# Changing a minibinder against a Chloroflexota shikimate kinase

The target is shikimate kinase from a Chloroflexota bacterium.

Target sequence: MDACRVILIGMMGSGKSTIGRLLSEATGWPYVDNDELVQQAHGKTSRQLLAVRGEEAMRAAESQALKRGLEVPEPTIIGAAAGTILDATNRERLRNGGIVAYLRADAATLEARAAGGDHRPWLDGADSSWIREAVERREPLYESVADITVDTGSSSAEAVADELGRWLLDHASCRGRAGPEANPVGPVTWEPPSGRSSATSGSQLTDEEPDPGRLVGP

Starting minibinder, 69 residues: MSWRELLERFRRVFRRSGPFIFALAYHNNRRELEEIAREGGEEGRRAVREVREMLRESRRRIRRRRRRR

A model of the two together, with the target as the first chain:
């Protein structure tokens, strides 16, 4: 049986929470936000843990939130904390945990959302070069575990969610056990088999958590 | 969830979302819709017919997107 779990990964500001909640509304599957799991377990956000207990403690808390989210019974939709990708053990957990969707936003998009963000003080305190460096460093890591990549910079949240819906219909069925070649509609014409893919994304998705991981990133 | 609540969720998804998301929602609730059609009386059968009409429209939109421009 294939796992019936969708794991959203990507930088802070990429739209994980908004897209995850749209998918959750349509499917009826719970949305499990790993940043909330950190807060439940520690009484503190990731930024607060960084400030009080240092980077190692923050990353350990994020890793444990990923492990705990993966234990929630399927079907589920998980939003992984942005920095969990930096750890090789977490990358292996992602590869084995379900269907991994990378919500990609390039540095220019993230910078624009930060510049227009009214309630993002951690972005205001961060150098714009930090955002570019983080995207460059993390992009290959996100792609190394992703089953699908969807660009979120220029499409509405609804369009991004619908592209994920398309991929899920073609490749996975958590309730029908159709497996990786699910064909719920049937092709009208020839279409290439999906692998990892890019899509245009919605641009007003700036309602990510206000957790400012400004020193080591979110 | 009552069948009335499920129908209203399908109506919201149909209005607010694209056709692939609607089709996914239908798949995830296929067994419940079948039960409502069998056991929900005339109102239940009517509700299921409405959802299936939405699915047919979503499938037409999907076919247009997958064909030529």
């Amino acid at each position: 049986m294939d796992a019936c779990r969708v794991i959203l990964i990507g930088m802070m500001g990429s739209g994980k929470s908004t897209i995850g909640r749209l998918l959750s509304e349509a499917t009826g599957w719970p949305y499990v936000d790993n940043d909330e799991l950190v807060q439940q377990a520690h009484g503190k956000t990731s930024r607060q843990l960084l400030a009080v207990r240092g980077e190692e403690a923050m990353r350990a808390a994020e890793s444990q939130a990923l492990k705990r989210g993966l234990e929630v019974p399927e079907p589920t939709i998980i939003g992984a904390a942005a920095g969990t990708i930096l750890d090789a053990t977490n990358r292996e957990r992602l590869r084995n945990g379900g269907i991994v969707a990378y919500l990609r936003a390039d540095a220019a998009t993230l910078e624009a959302r930060a510049a227009g963000g009214d309630h993002r003080p951690w972005l205001d305190g961060a150098d714009s070069s930090w955002i570019r460096e983080a995207v460059e460093r993390r992009e290959p890591l996100y792609e190394s575990v992703a089953d699908i990549t969807v660009d979120t910079g220029s499409s509405s949240a609804e369009a991004v969610a619908d592209e994920l819906g398309r991929w899920l219909l073609d490749h996975a069925s958590c309730r029908g056990r159709a497996g990786p070649e699910a064909n719920p509609v049937g092709p009208v014409t020839w279409e290439p088999p999906s692998g990892r893919s890019s899509a245009t994304s919605g641009s007003q998705l700036t309602d990510e958590e206000p957790d400012p991981g400004r020193l080591v990133g979110p | 969830m009552s069948w009335r609540e499920l129908l209203e969720r399908f109506r919201r998804v149909f209005r607010r979302s694209g056709p692939f998301i609607f089709a996914l929602a239908y798949h995830n609730n296929r067994r419940e819709l079948e039960e409502i059609a069998r056991e929900g009386g005339e109102e239940g059968r009517r509700a299921v017919r409405e959802v299936r009409e939405m699915l047919r429209e979503s499938r037409r939109r999907i076919r247009r997107r997958r064909r030529r421009r």

However plausible they look, all structures and binding effects here are computed, not measured.

The starting design lays its second helix across two target helices, one carrying A26 and T27, the other running from E158 to D170. Binder F20, I21, A23 and L24 pack on this surface, and the backbone at binder positions 20 and 21 hydrogen-bonds to target D162. Binder N28 reaches target loop residues W29 and R175.

From the first helix, binder V13 rests on target A26, while binder R12 and R16 form salt bridges with target E25. From the third, binder R65 and R66 pair with target D162 and D170. This design begins as the current lead, against which each variant is compared.

## H27F

If the binder is given H27F, it is predicted to bind the target about as well as before. The histidine, in the second helix, grazes target L169 and R175. Phenylalanine grazes L169 and G176 in a shifted pose, so neither ring finds much to pack against. The change is not kept.

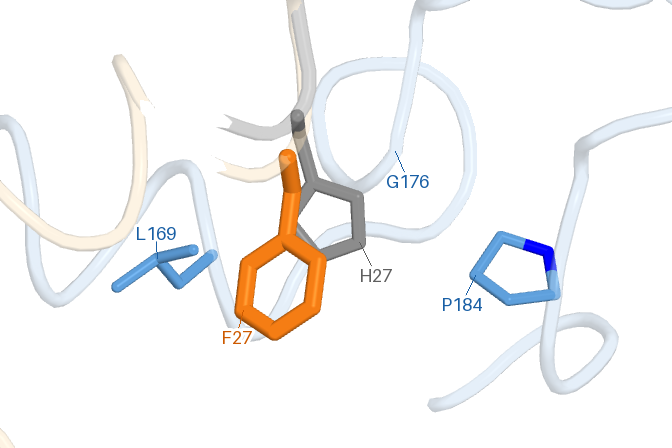
H27F near target L169, G176 and P184, with the old side chain gray, the new one orange and target residues blue. Only one of the repeated predictions is pictured each time, with dashes for its possible hydrogen bonds; the description keeps to bonds found in a majority of the models.

## R67K

With R67K, the binder is predicted to hold the target about as firmly. The pose shifts, but neither positive side chain makes a lasting target contact from this third-helix position. R67 stays.

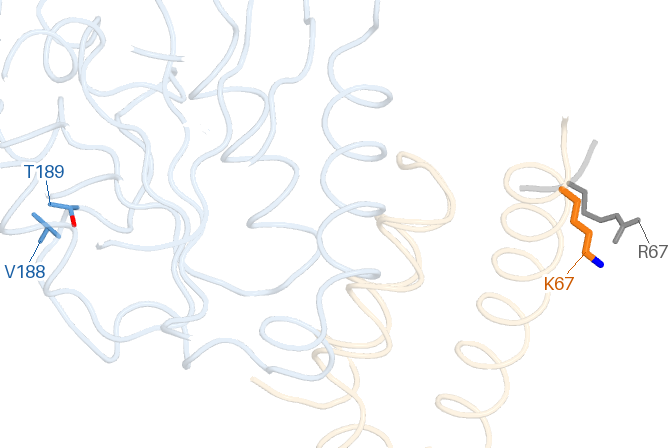
R67K with target V188 and T189.

## I21K

With I21K installed, the binder is expected to be far inferior. Isoleucine packs on target A161 and D162 in the middle of the interface, whereas the lysine variant has no reliable pose. Burying a charge here probably costs more than the nearby aspartate can repay. The change is dropped.

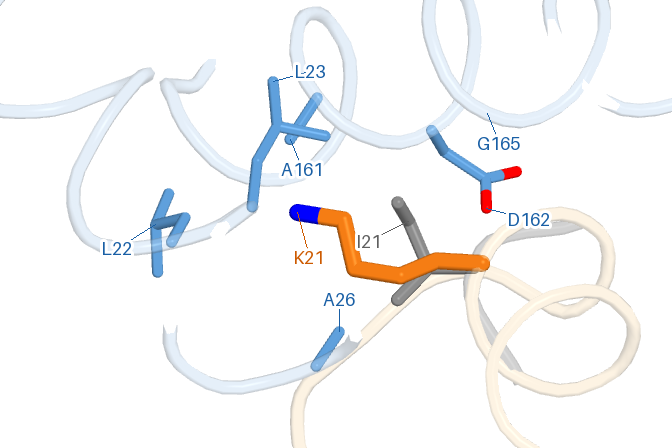
I21K laid onto the earlier design's pose, with target L22, L23, A26, A161, D162 and G165.

## N28E

Given N28E, the binder is expected to bind much as the current lead does. Asparagine packs on target W29 and R175, with a backbone hydrogen bond to R175. In a shifted pose, glutamate packs on target T27, W29 and W190 and hydrogen-bonds to W29, while binder I21 loses target A161. Gains and losses may cancel, and N28 stays.

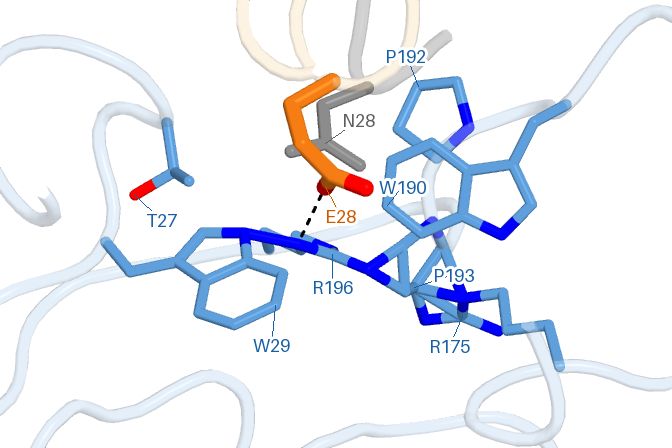
N28E with target T27, W29, R175, W190, P192, P193 and R196.

## G18H

With G18H, the modelled binder holds the target far less firmly. Binder G18, in the loop before the second helix, only brushes target D162, yet histidine leaves no dependable pose. That faint contact does not explain the loss. The turn may need glycine's backbone freedom, or lack room for a side chain. Glycine is retained.

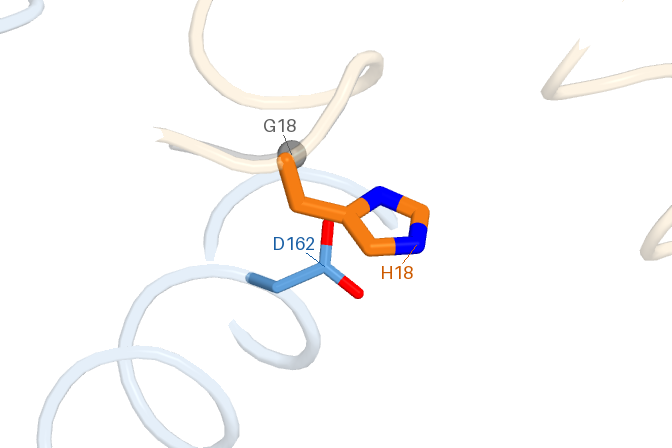
G18H beside target D162.

## R67A

With R67A installed, the binder is predicted to be roughly equivalent. Like arginine, alanine has no steady partner on the target, which suggests that the long side chain and its charge add little. The current lead stands.

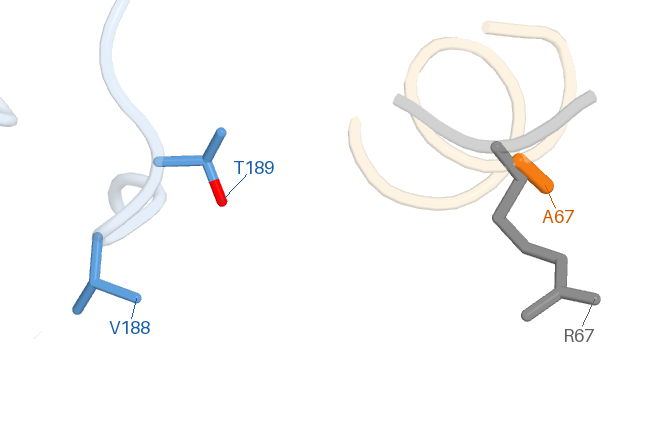
R67A with target V188 and T189.

## L24N

If the binder is given L24N, it is expected to bind far worse. Leucine, in the second helix, packs on target T27, L168 and L169, and with asparagine no pose can be trusted. A short polar amide probably covers this greasy patch poorly and gives up water without finding new partners. The change is discarded.

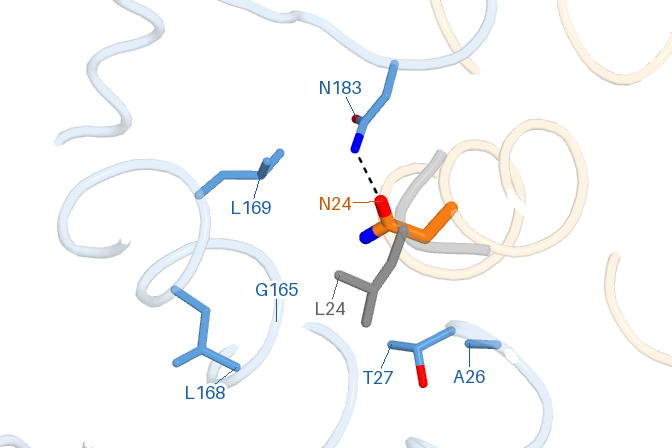
L24N with target A26, T27, G165, L168, L169 and N183.

## G18E

With G18E, the predicted hold on the target is far weaker. Glycine's light touch on target D162 again gives way to an uncertain pose. Repulsion from D162 could contribute, but histidine fares badly too, so the shared cause is more likely the loss of glycine's flexibility or small size. G18 stays.

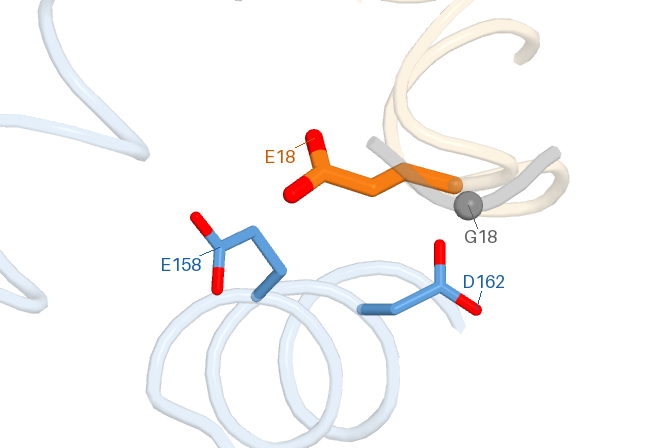
G18E near target E158 and D162.

## R67H

With R67H installed, the binder is computed to be about equivalent. The pose shifts, and histidine engages the target no more than arginine does. Position 67 appears indifferent to the side chains tried, and the change is set aside.

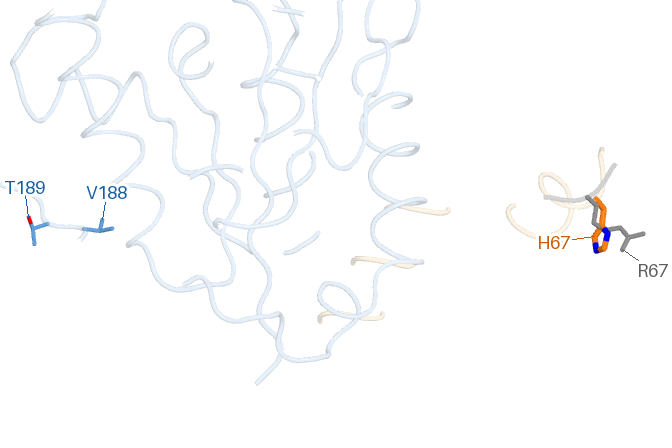
R67H with target V188 and T189.

## I21L

Given I21L, the binder is predicted to bind better. Isoleucine packs on target A161 and D162. Leucine, in a shifted pose, packs on target A26 and A161 and keeps the backbone hydrogen bond to D162. Branching one carbon farther from the backbone seems to let it span the two target helices while remaining nonpolar. This variant becomes the current lead.

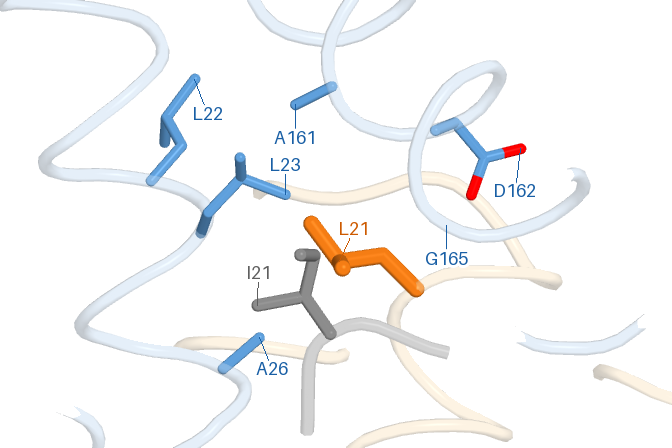
I21L with target L22, L23, A26, A161, D162 and G165.

## L24F

With L24F, the binder is predicted to hold the target more firmly. Phenylalanine keeps leucine's contacts with target T27, L168 and L169 and adds M1 and W29. Taken with the asparagine result, this suggests a hydrophobic site with more room than leucine fills. L24F joins I21L in the current lead.

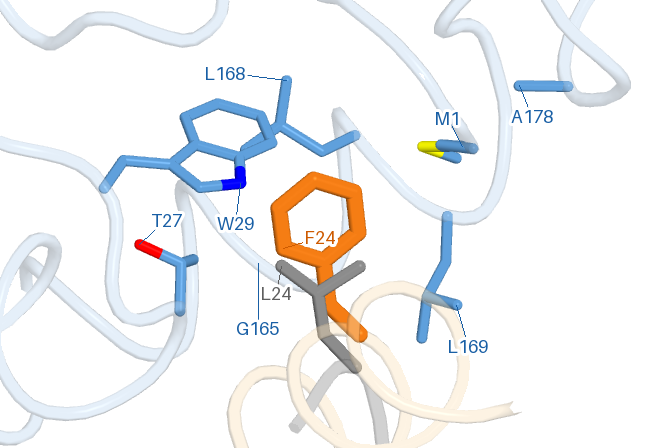
L24F with target M1, T27, W29, G165, L168, L169 and A178.

## R31D

With R31D installed, the binder is expected to be about equivalent. Arginine, farther along the second helix, has no steady target contact, whereas aspartate packs on target G176. However, binder R30 comes close to the like charge of target R175, and binder F20 loses target L169. These may offset the new contact, and R31 stays.

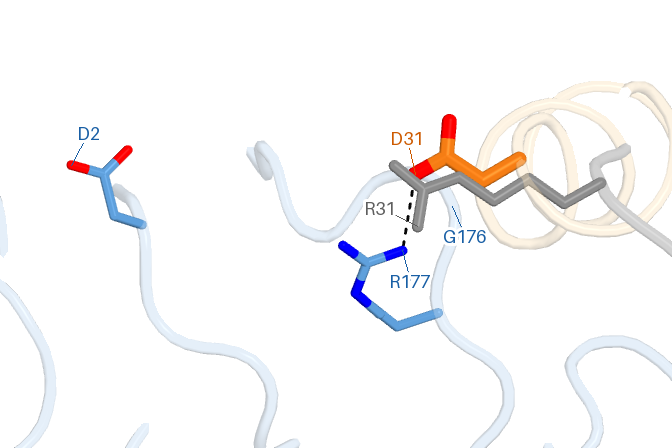
R31D near target D2, G176 and R177.

## L21M

If the binder is given L21M, it is predicted to bind worse. In the current lead, leucine packs on target L23, A26 and A161, with its backbone bonded to D162. Methionine keeps all of these, and binder F24 even gains target R175, so the contacts do not account for the decline. A flexible, unbranched chain may fit less snugly or cost more to hold still. L21 remains.

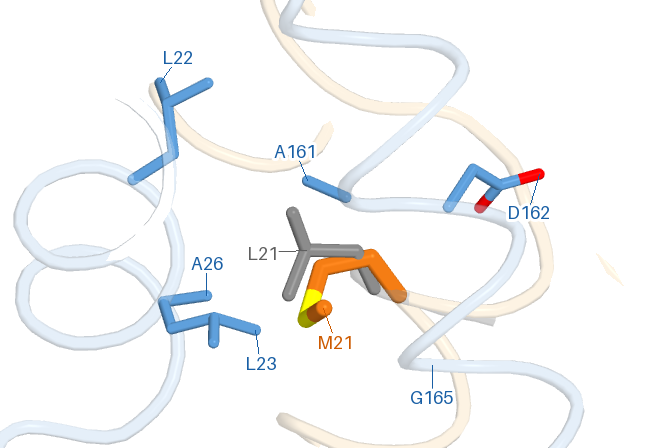
L21M with target L22, L23, A26, A161, D162 and G165.

## V13N

With V13N, the modelled binder holds the target about as firmly. Valine, in the first helix, packs on target A26. Asparagine does too and adds a hydrogen bond to its backbone, but binder F20 loses target L169 and binder A25 loses target A26. The trade appears even, and V13 stays.

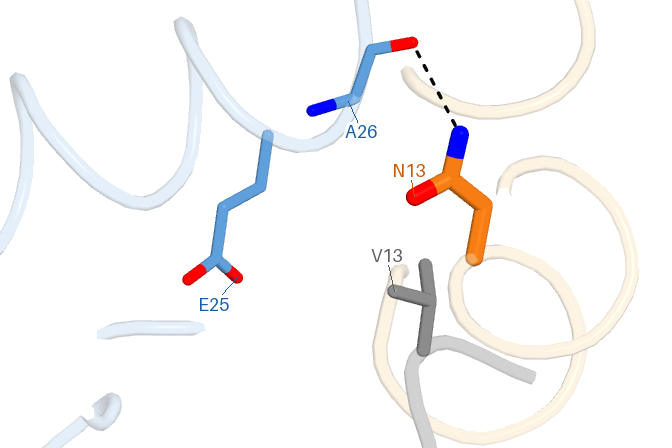
V13N with target E25 and A26.

## L21H

With L21H installed, the binder is predicted to be far inferior. Leucine's packing on target L23, A26 and A161 gives way to a complex with no reliable pose. A rigid, polar ring probably suits this nonpolar space poorly, as lysine's charge seems to. The change is dropped.

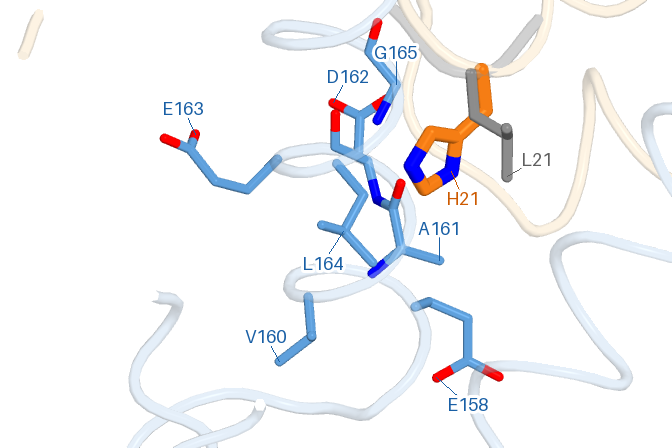
L21H laid onto the earlier design's pose, with target E158, V160, A161, D162, E163, L164 and G165.

## R16K

Given R16K, the binder is expected to bind much the same. In the current lead, this first-helix arginine no longer pairs with target E25 and only skims target L22 and E158. Lysine skims E158 in a shifted pose, so there seems little to lose. R16 is retained.

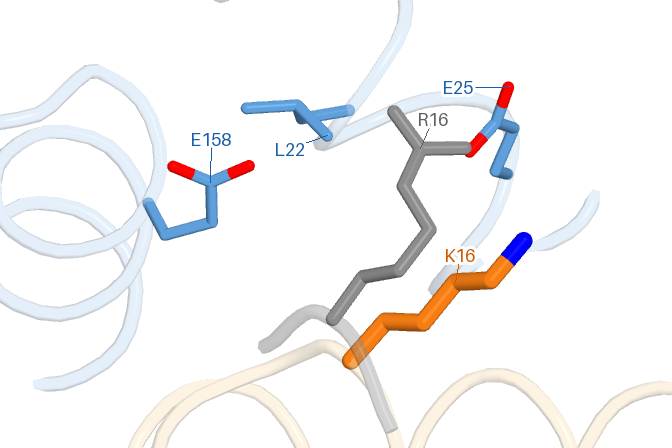
R16K with target L22, E25 and E158.

## H27R

With H27R, the computed hold on the target is firmer. Histidine makes only glancing contact with target M1 and L169. Arginine packs on L169 and hydrogen-bonds to the backbone of target L168, L169 and A172. Elsewhere, binder R69 gains target R166 and binder F20 loses target L169.

The target helix ends here, and such ends typically expose carbonyl oxygens. Arginine's long reach and multiple donors plausibly cap them in a way that neither histidine nor phenylalanine can. H27R is carried forward with I21L and L24F.

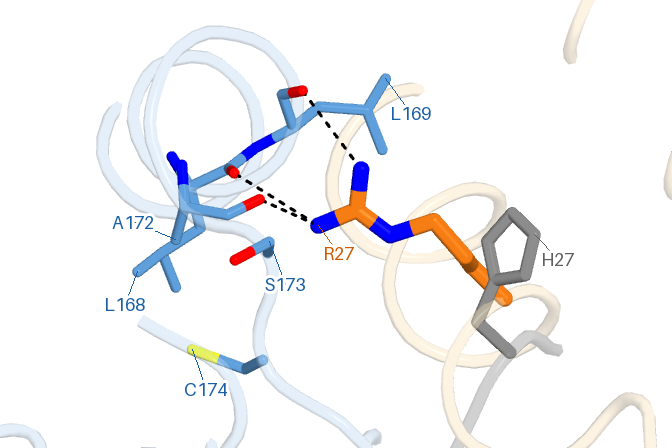
H27R with target L168, L169, A172, S173 and C174.

## N28A

With N28A installed, the binder is expected to be superior. Asparagine now packs on target W29 and hydrogen-bonds to the backbone of target G176. Alanine keeps only the W29 contact, and binder R69 stops packing on target R166.

Fewer contacts do not readily explain a gain. Alanine favors a helix and may sit against tryptophan without the cost of shielding a polar group, a cost that asparagine and glutamate would both bear. The change is kept.

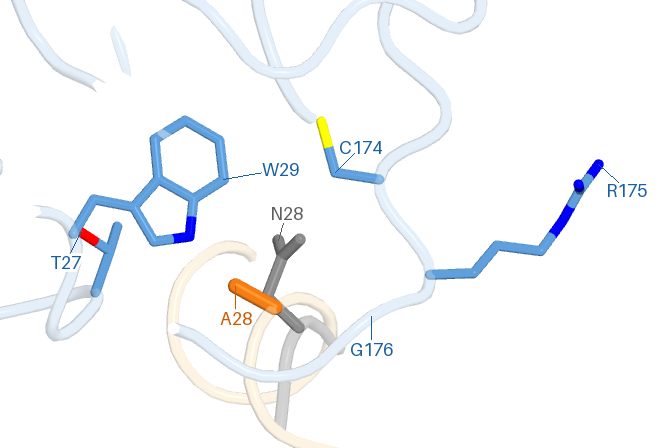
N28A with target T27, W29, C174, R175 and G176.

## The resulting design

The best design carries I21L, L24F, H27R and N28A, all in the second helix. It is predicted to bind far better than the start, with a confidently modelled interface.

Its sequence: MSWRELLERFRRVFRRSGPFLFAFAYRANRRELEEIAREGGEEGRRAVREVREMLRESRRRIRRRRRRR

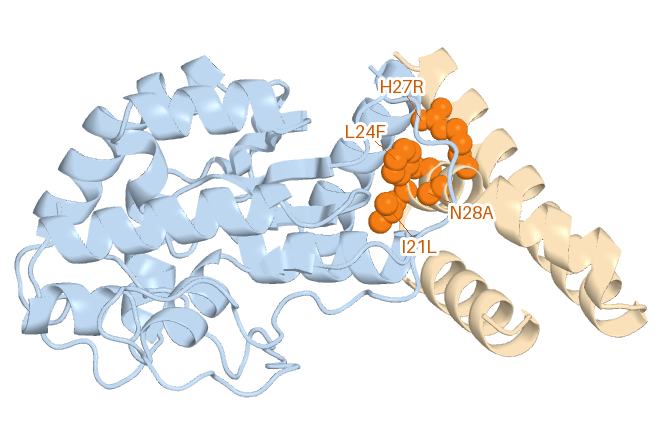
The whole final complex, with the target pale blue, the binder pale orange and side chains that differ from the start as orange spheres.

## What this target wants

The predictions favor a helix with a hydrophobic center laid across the two target helices. At binder position 21 they prefer leucine, packed on target L23, A26 and A161, over isoleucine or methionine. At position 24 they prefer a large nonpolar side chain, with phenylalanine covering target T27, W29, L168, L169 and C174. Toward the edge, they favor arginine at position 27 for the target's exposed backbone, and alanine at position 28 against target W29.

Binder F20 packs on target D162, G165, R166 and L169, and the backbone at positions 20 and 21 bonds to D162. Binder R65 and R66 keep their salt bridges to target D162 and D170. These three side chains are never varied, so their importance is inferred from structure alone. Binder positions 13, 16, 31 and 67 tolerate the changes tried, without predicted benefit.

The predictions argue most strongly against polar or charged side chains at binder positions 21 and 24, and against replacing the loop glycine at position 18.